Student: Which surface of the target, an HTH arsR-type domain-containing protein from the Terrabacteria group, does this minibinder cover?

The target: MNQSYLDSNNMGKTTRFLNGLSDPMRLQILSILGKKGRMNVGEISSNFKISRPAISHHLRILKDAGIVQYEKTGQEVYYWMDQDYIVYHLRNLANEMSSFSK

The starting binder: SEVIENLIEFFIALAFLYIREAEKAENPSEKRIEILEELDEINDAFIDYLKESDMPKEKKDEFLEQLEEIKKELEEILEENQ

This is the structural model for those sequences.
């Protein structure tokens, strides 16, 4: 039994991370955040045809997955990608996948 | 699987984004260079996975083409910033 990245203590976080990426709309939201950086919900939703509450729902899923962080500034809520958390999971997942294929 | 494909697609988009941002900057920050180095290692791991995977050939070739381009561009940027 491996006591590495995929052990039982880390599987919850890994599952949430992968779940966050398992929706085409969330990937599009991440693309916009990557290109434009820190954005409030109104700015994000202006790029899409779905409702603002639907965008907010996707952002909360991304936040729960650790993929984005947020900050309330005045009456606006701003979001941005958590680059270090994303890279950490990508690195470990890619390495595990490469190891399994051997 | 769809999960693995989504992960690789996200990585490819992220890597190109960082490459294009680094090409616009004359002197990327130390933090940006560190992230580019991490992306380079991740890129190699995905290439290794795909070469031995049973993913359908059309999709595998599409990913490998993009990952090889990313590899070339990352190595050029990292070499220039040594």
């Amino acid at each position: 039994m491996n006591q590495s990245y995929l052990d039982s203590n880390n599987m919850g976080k890994t599952t949430r991370f992968l779940n966050g990426l398992s929706d085409p709309m969330r990937l599009q939201i991440l693309s916009i955040l990557g290109k434009k950086g820190r954005m409030n919900v109104g700015e994000i939703s202006s790029n899409f045809k779905i409702s603002r509450p639907a965008i907010s729902h996707h952002l909360r899923i991304l936040k729960d997955a650790g993929i984005v962080q947020y900050e309330k500034t005045g009456q606006e809520v701003y979001y941005w990608m958590d680059q270090d958390y994303i890279v950490y999971h990508l690195r470990n997942l890619a390495n595990e996948m490469s190891s399994f294929s051997k | 699987s769809e999960v693995i494909e989504n992960l690789i697609e996200f990585f490819i988009a992220l890597a190109f984004l960082y490459i294009r941002e680094a090409e616009k900057a004359e002197n990327p920050s130390e933090k940006r260079i560190e992230i580019l180095e991490e992306l380079d290692e991740i890129n190699d791991a995905f290439i290794d996975y795909l070469k031995e995977s049973d993913m359908p050939k059309e999709k595998k070739d599409e990913f490998l083409e993009q990952l090889e381009e990313i590899k070339k561009e990352l190595e050029e940027i990292l070499e220039e910033n040594q």

Tutor: A mostly helical, largely hydrophobic face, including target Leu21, Leu27, Ile86, Leu90 and Met97, bordered by Gln83, Asp84 and Arg91. The binder's first two helices lie across it. All structures and binding effects here are predictions and may be mistaken.

Student: What does the first step, F10L/E38D, do to the binder?

Tutor: Predicted binding is greatly reduced. Phe10, on helix 1, nestles among target Leu21, Leu27, Leu30, Ile86 and Leu90; leucine reaches only Leu21 and Ile86, probably underfilling the pocket. On helix 2, Asp38 keeps the salt bridge to target Arg91 but loses Val87. The starting design remains the parent.

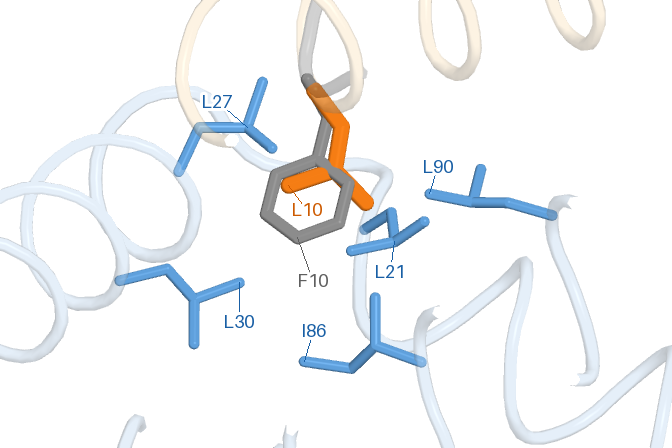
F10L beside target Leu21, Leu27, Leu30, Ile86 and Leu90, with the old side chain gray, the new one orange and target residues blue. Only one of the repeated predictions is pictured each time, with dashes for its possible hydrogen bonds; the text counts only contacts that most of the models share.

Student: And L14F/I35L?

Tutor: The modelled interface improves. Leu14 only grazes the target, whereas phenylalanine lies against its Met81, Ile86, Val87 and Leu90. Position 35 touches target Gln83 either way, so the ring filling spare hydrophobic space is the likelier cause, though it is not tested alone. Both substitutions enter the parent.

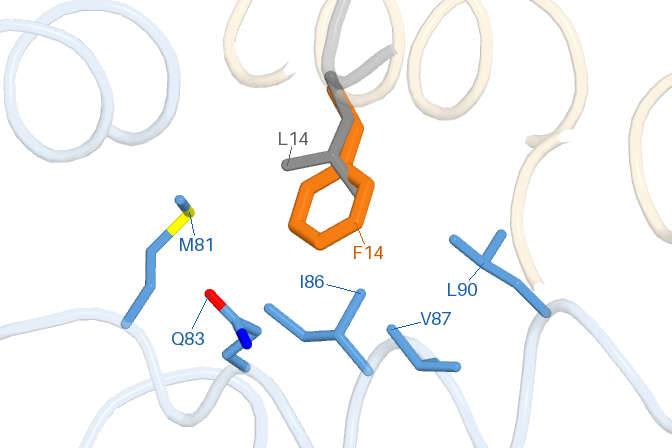
L14F with target Met81, Ile86, Val87 and Leu90.

Student: What about Y18Q/R32F?

Tutor: Predicted affinity is lower. Gln18 still hydrogen-bonds to target Gln83 but lacks the tyrosine ring's packing, which may be the cost. Neither residue at 32 makes lasting contact. The parent stays.

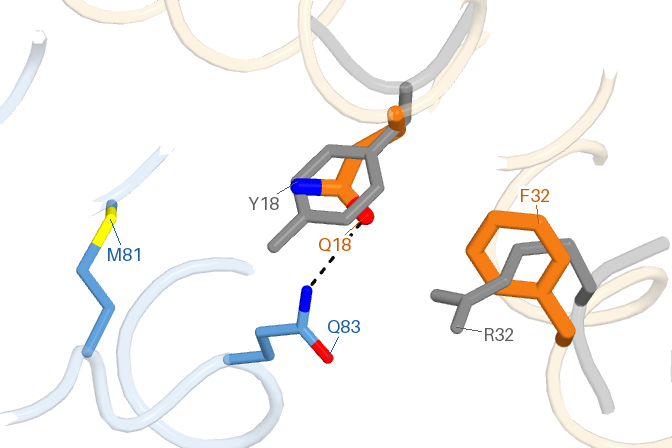
Y18Q/R32F with target Met81 and Gln83.

Student: How does L7H/L35T/E38Y/Y49V fare?

Tutor: The modelled interface deteriorates sharply. Polar His7 loses target Leu90, Thr35 loses Gln83, and Tyr38 gives up the Arg91 salt bridge, while Val49 still meets Met97. Several losses could contribute, and none of these substitutions is kept.

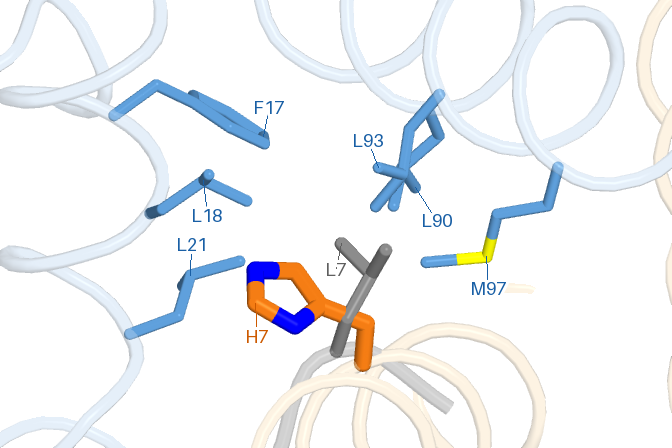
L7H with target Leu18, Leu90 and Leu93.

Student: What happens with F10I/I42S?

Tutor: The pair is predicted to be strongly deleterious, and the binder has no reliable placement from which to read contacts. Phe10 and Ile42 both rest against target Leu90 in the parent, so shrinking them plausibly hollows out the core. The parent stands.

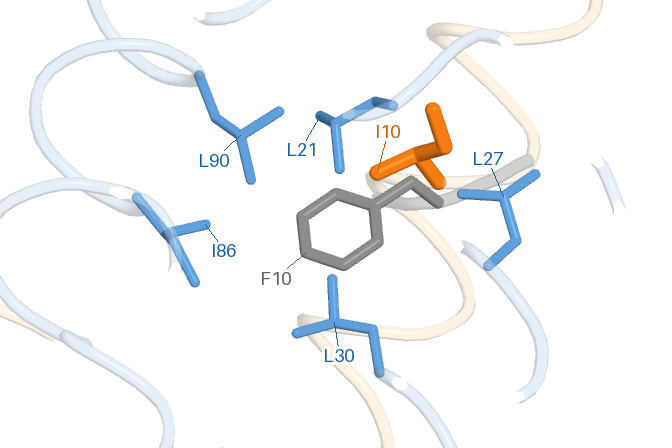
F10I with target Leu21, Leu27, Leu30, Ile86 and Leu90.

Student: And L17Q/R20E/E38D/E68Q?

Tutor: Predicted binding is improved. Leu17 lies against target Gly34 and Lys35; glutamine keeps Gly34 and hydrogen-bonds to the Ser31 backbone, which may suit this polar edge. Asp38 retains target Val87 and Arg91, while positions 20 and 68 make no steady contact. No substitution can take sole credit, and all four join the parent. Accepting Asp38 here also points to F10L as the earlier problem.

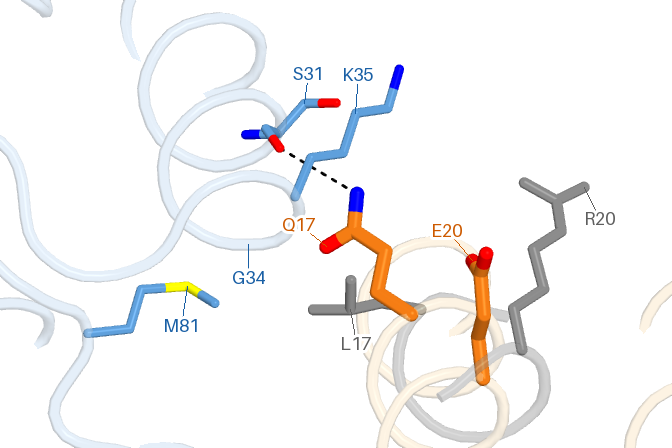
L17Q/R20E with target Ser31, Gly34 and Lys35.

Student: What comes of F10Y/L35F/D38N/A45R?

Tutor: Predicted affinity is much lower, with no dependable binding geometry. Tyr10 could push a hydroxyl into the hydrophobic pocket, Asn38 lacks the charge to pair with target Arg91, and bulkier residues at 35 and 45 might crowd Val87 and Ala94. These are conjectures, and the parent is retained.

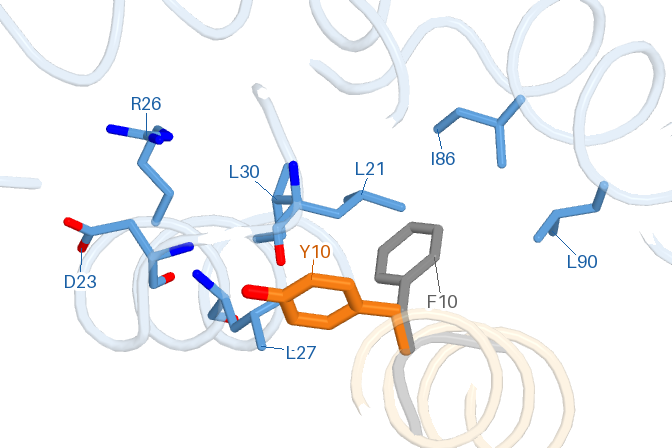
F10Y laid onto the parent's pose, with target Leu21, Leu27, Leu30, Ile86 and Leu90.

Student: What about A45G/P56E?

Tutor: This step is predicted to be neutral. Ala45 sits against target Ala94, which glycine merely brushes, and loop position 56 stays off the interface. The methyl group seems to add little. Neither substitution is adopted.

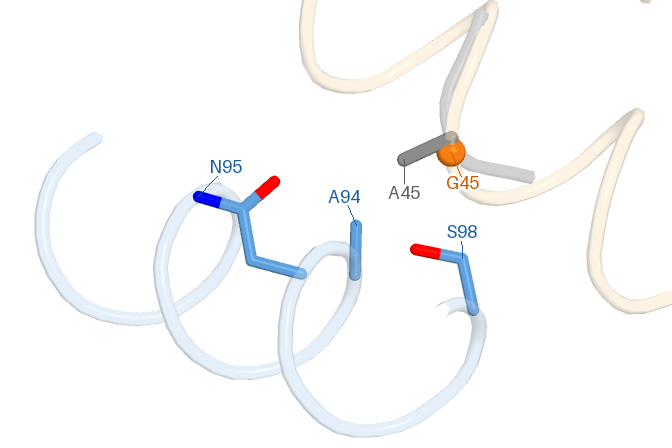
A45G with target Ala94, Asn95 and Ser98.

Student: And E41K/A45G?

Tutor: Predicted binding is essentially unchanged. Lys41 gives up glutamate's contact with target Arg91 and hydrogen bond to Asn95, while Gly45 again only skims Ala94. Those contacts appear dispensable, but the parent stays.

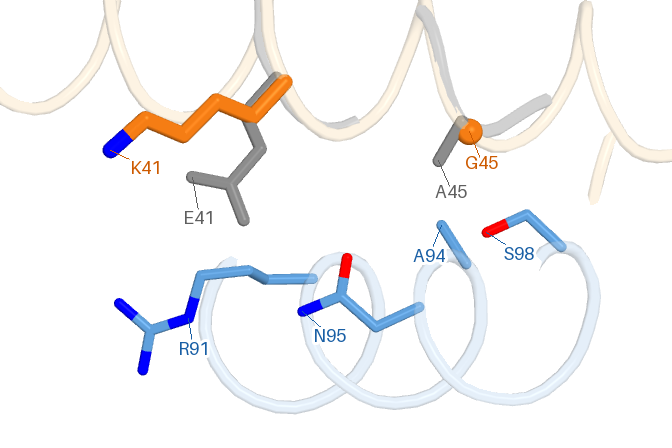
E41K/A45G with target Arg91, Ala94 and Asn95.

Student: What does F14L/A45V do?

Tutor: The modelled interface deteriorates greatly. Leu14 keeps target Met81 but loses Gln83, Ile86 and Val87, while Val45 still touches Ala94. This mirrors the gain with L14F and supports the ring's importance, though valine may contribute. Both are discarded.

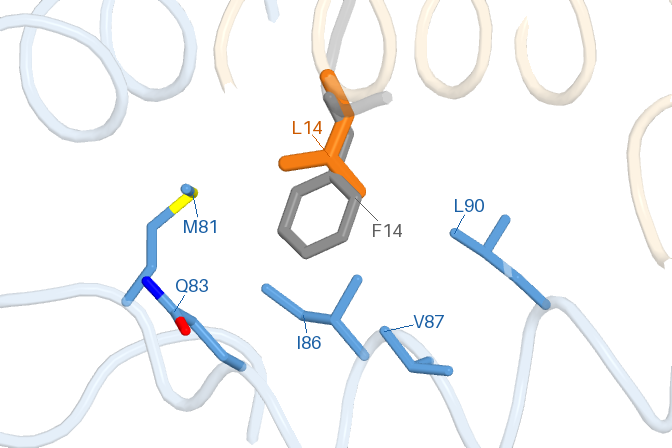
F14L with target Met81, Gln83, Ile86 and Val87.

Student: How about Q17Y/L35I?

Tutor: Predicted binding is reduced. Tyr17 loses the hydrogen bond to target Ser31 and finds no stable partner, and Ile35 scarcely reaches Val87, which leucine contacts. Either loss could matter, and the parent remains.

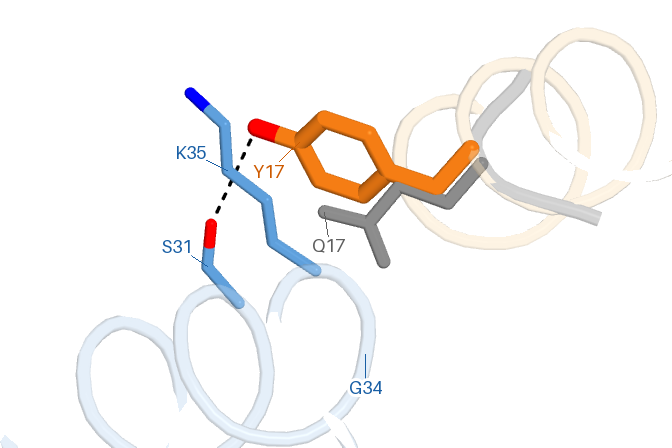
Q17Y with target Ser31, Gly34 and Lys35.

Student: And R32M/E76K?

Tutor: Predicted affinity is about the same. Neither position, on helices 2 and 3, holds onto the target before or after, and small contact shifts elsewhere seem to balance out. The parent is kept.

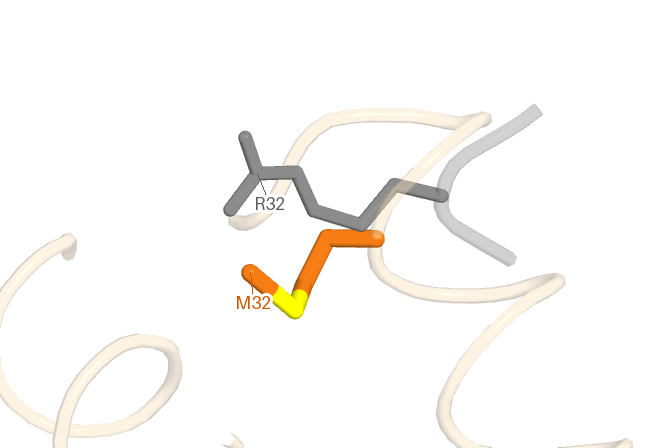
R32M, with no target residue near enough to draw.

Student: What follows from Q17Y/A45S?

Tutor: The combination is predicted to be deleterious. Tyr17 now touches target Gly34 and Lys35 and hydrogen-bonds to the Gly34 backbone, while Ser45 adds a bond to Asn95. Extra hydrogen bonds thus guarantee nothing. Both Tyr17 variants lose the Ser31 bond, a possible shared cause, and the parent keeps glutamine.

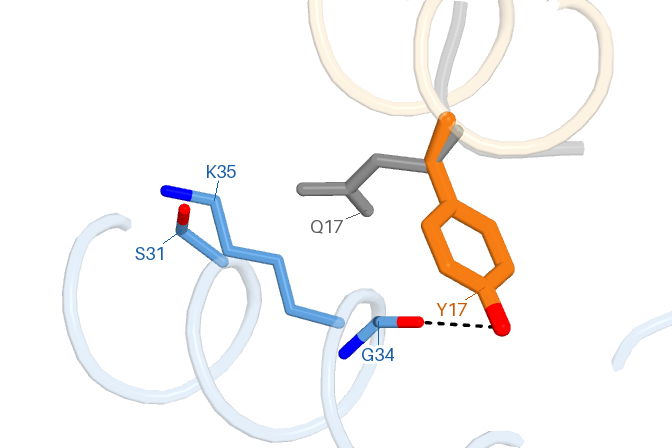
Q17Y with target Ser31, Gly34 and Lys35.

Student: What about F10Q/I42E?

Tutor: Predicted binding is severely reduced, and no trustworthy arrangement emerges. Polar and charged groups replace the hydrophobic ones around target Leu90, where they would probably shed water without finding partners. The parent is unaltered.

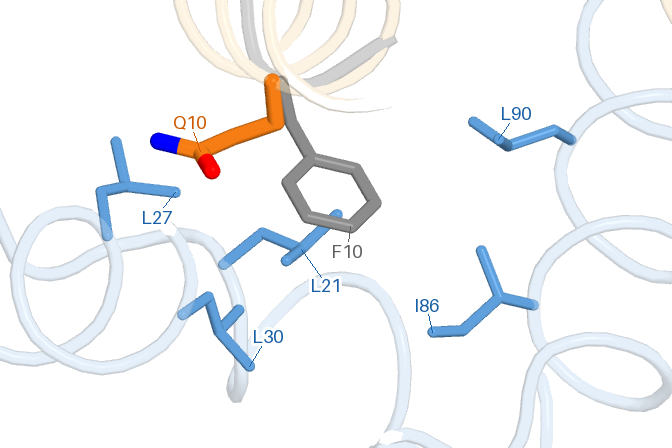
F10Q laid onto the parent's pose, with target Leu21, Leu27, Leu30, Ile86 and Leu90.

Student: And F46K/E52Q?

Tutor: Predicted affinity is far lower. Phe46 covers target Ala94 and Met97, whereas lysine hardly reaches Met97. Position 52 only grazes target Ser101 either way, so lost hydrophobic cover is the likelier explanation. Neither is carried forward.

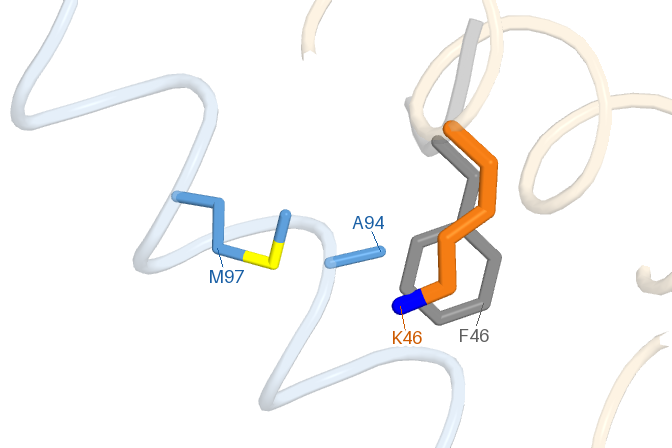
F46K with target Ala94 and Met97.

Student: How does K31H/E41S/A45N/F46V turn out?

Tutor: It is predicted to be highly deleterious. Val46 loses target Met97, His31 trades the Asp84 salt bridge for a hydrogen bond, and Ser41 detaches. Asn45 gains target Asn95 and Ser98 without rescuing the design. Losing the ring at 46 is again a suspect, and the parent stands.

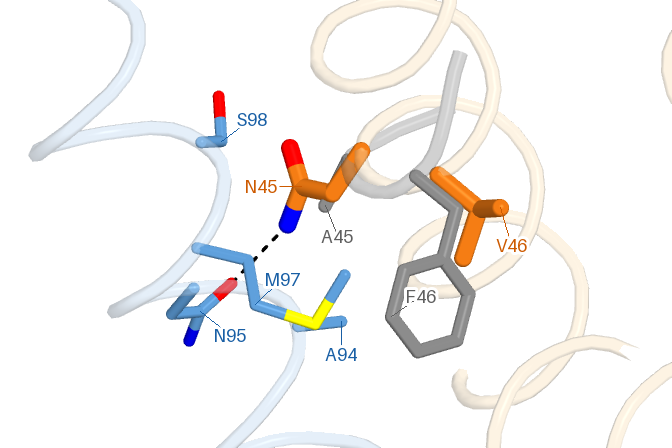
A45N/F46V with target Ala94, Asn95, Met97 and Ser98.

Student: And L7Y/Y18N/D38Q/Y49R?

Tutor: The modelled interface deteriorates markedly. Tyr7 adds target Leu18 and Leu21 to leucine's contacts, but Asn18 almost loses Gln83 and Gln38 forfeits the Arg91 salt bridge. Arg49 still meets Met97. The losses may outweigh the gains, or Tyr7 may crowd its site. The parent stays.

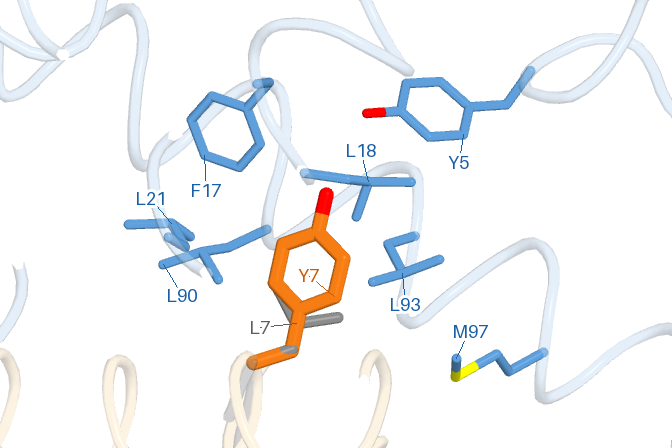
L7Y with target Leu18, Leu21, Leu90 and Leu93.

Student: Which design is best overall?

Tutor: The parent carrying L14F/L17Q/R20E/I35L/E38D/E68Q. Its predicted binding is greatly improved over the start, and its interface is modelled with confidence.

Its sequence: SEVIENLIEFFIAFAFQYIEEAEKAENPSEKRIELLEDLDEINDAFIDYLKESDMPKEKKDEFLEQLQEIKKELEEILEENQ

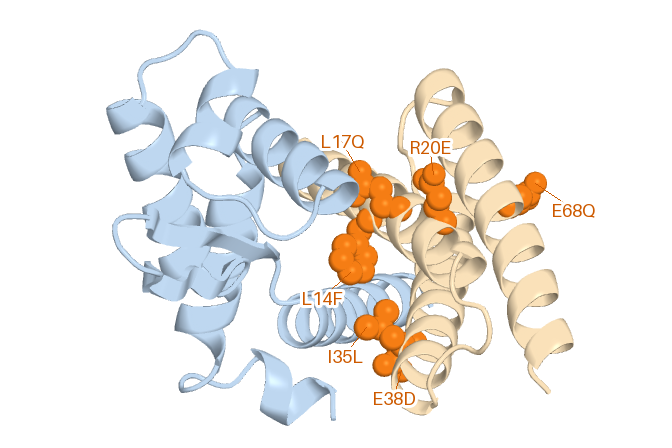
The final complex, with the target pale blue, the binder pale orange and side chains that differ from the start as orange spheres.

Student: So what does this target want from a binder?

Tutor: The predictions favor a well-filled hydrophobic core: binder Phe10 in the pocket by target Leu21, Leu27 and Leu30, Phe14 against Ile86 and Val87, and Phe46 over Ala94 and Met97, supported by Leu7, Leu35 and Ile42. At the edges they favor binder Gln17 by the target's Ser31 backbone, Tyr18 against Gln83, and an acidic residue at 38 facing Arg91. Binder position 45 does well with alanine or glycine, and 41 tolerates a charge reversal.

Because the substitutions come in groups, individual roles remain inferences. Still, the predictions argue against shrinking the core rings, putting polar or charged groups into the hydrophobic patch, removing the charge at 38, or placing tyrosine at 17.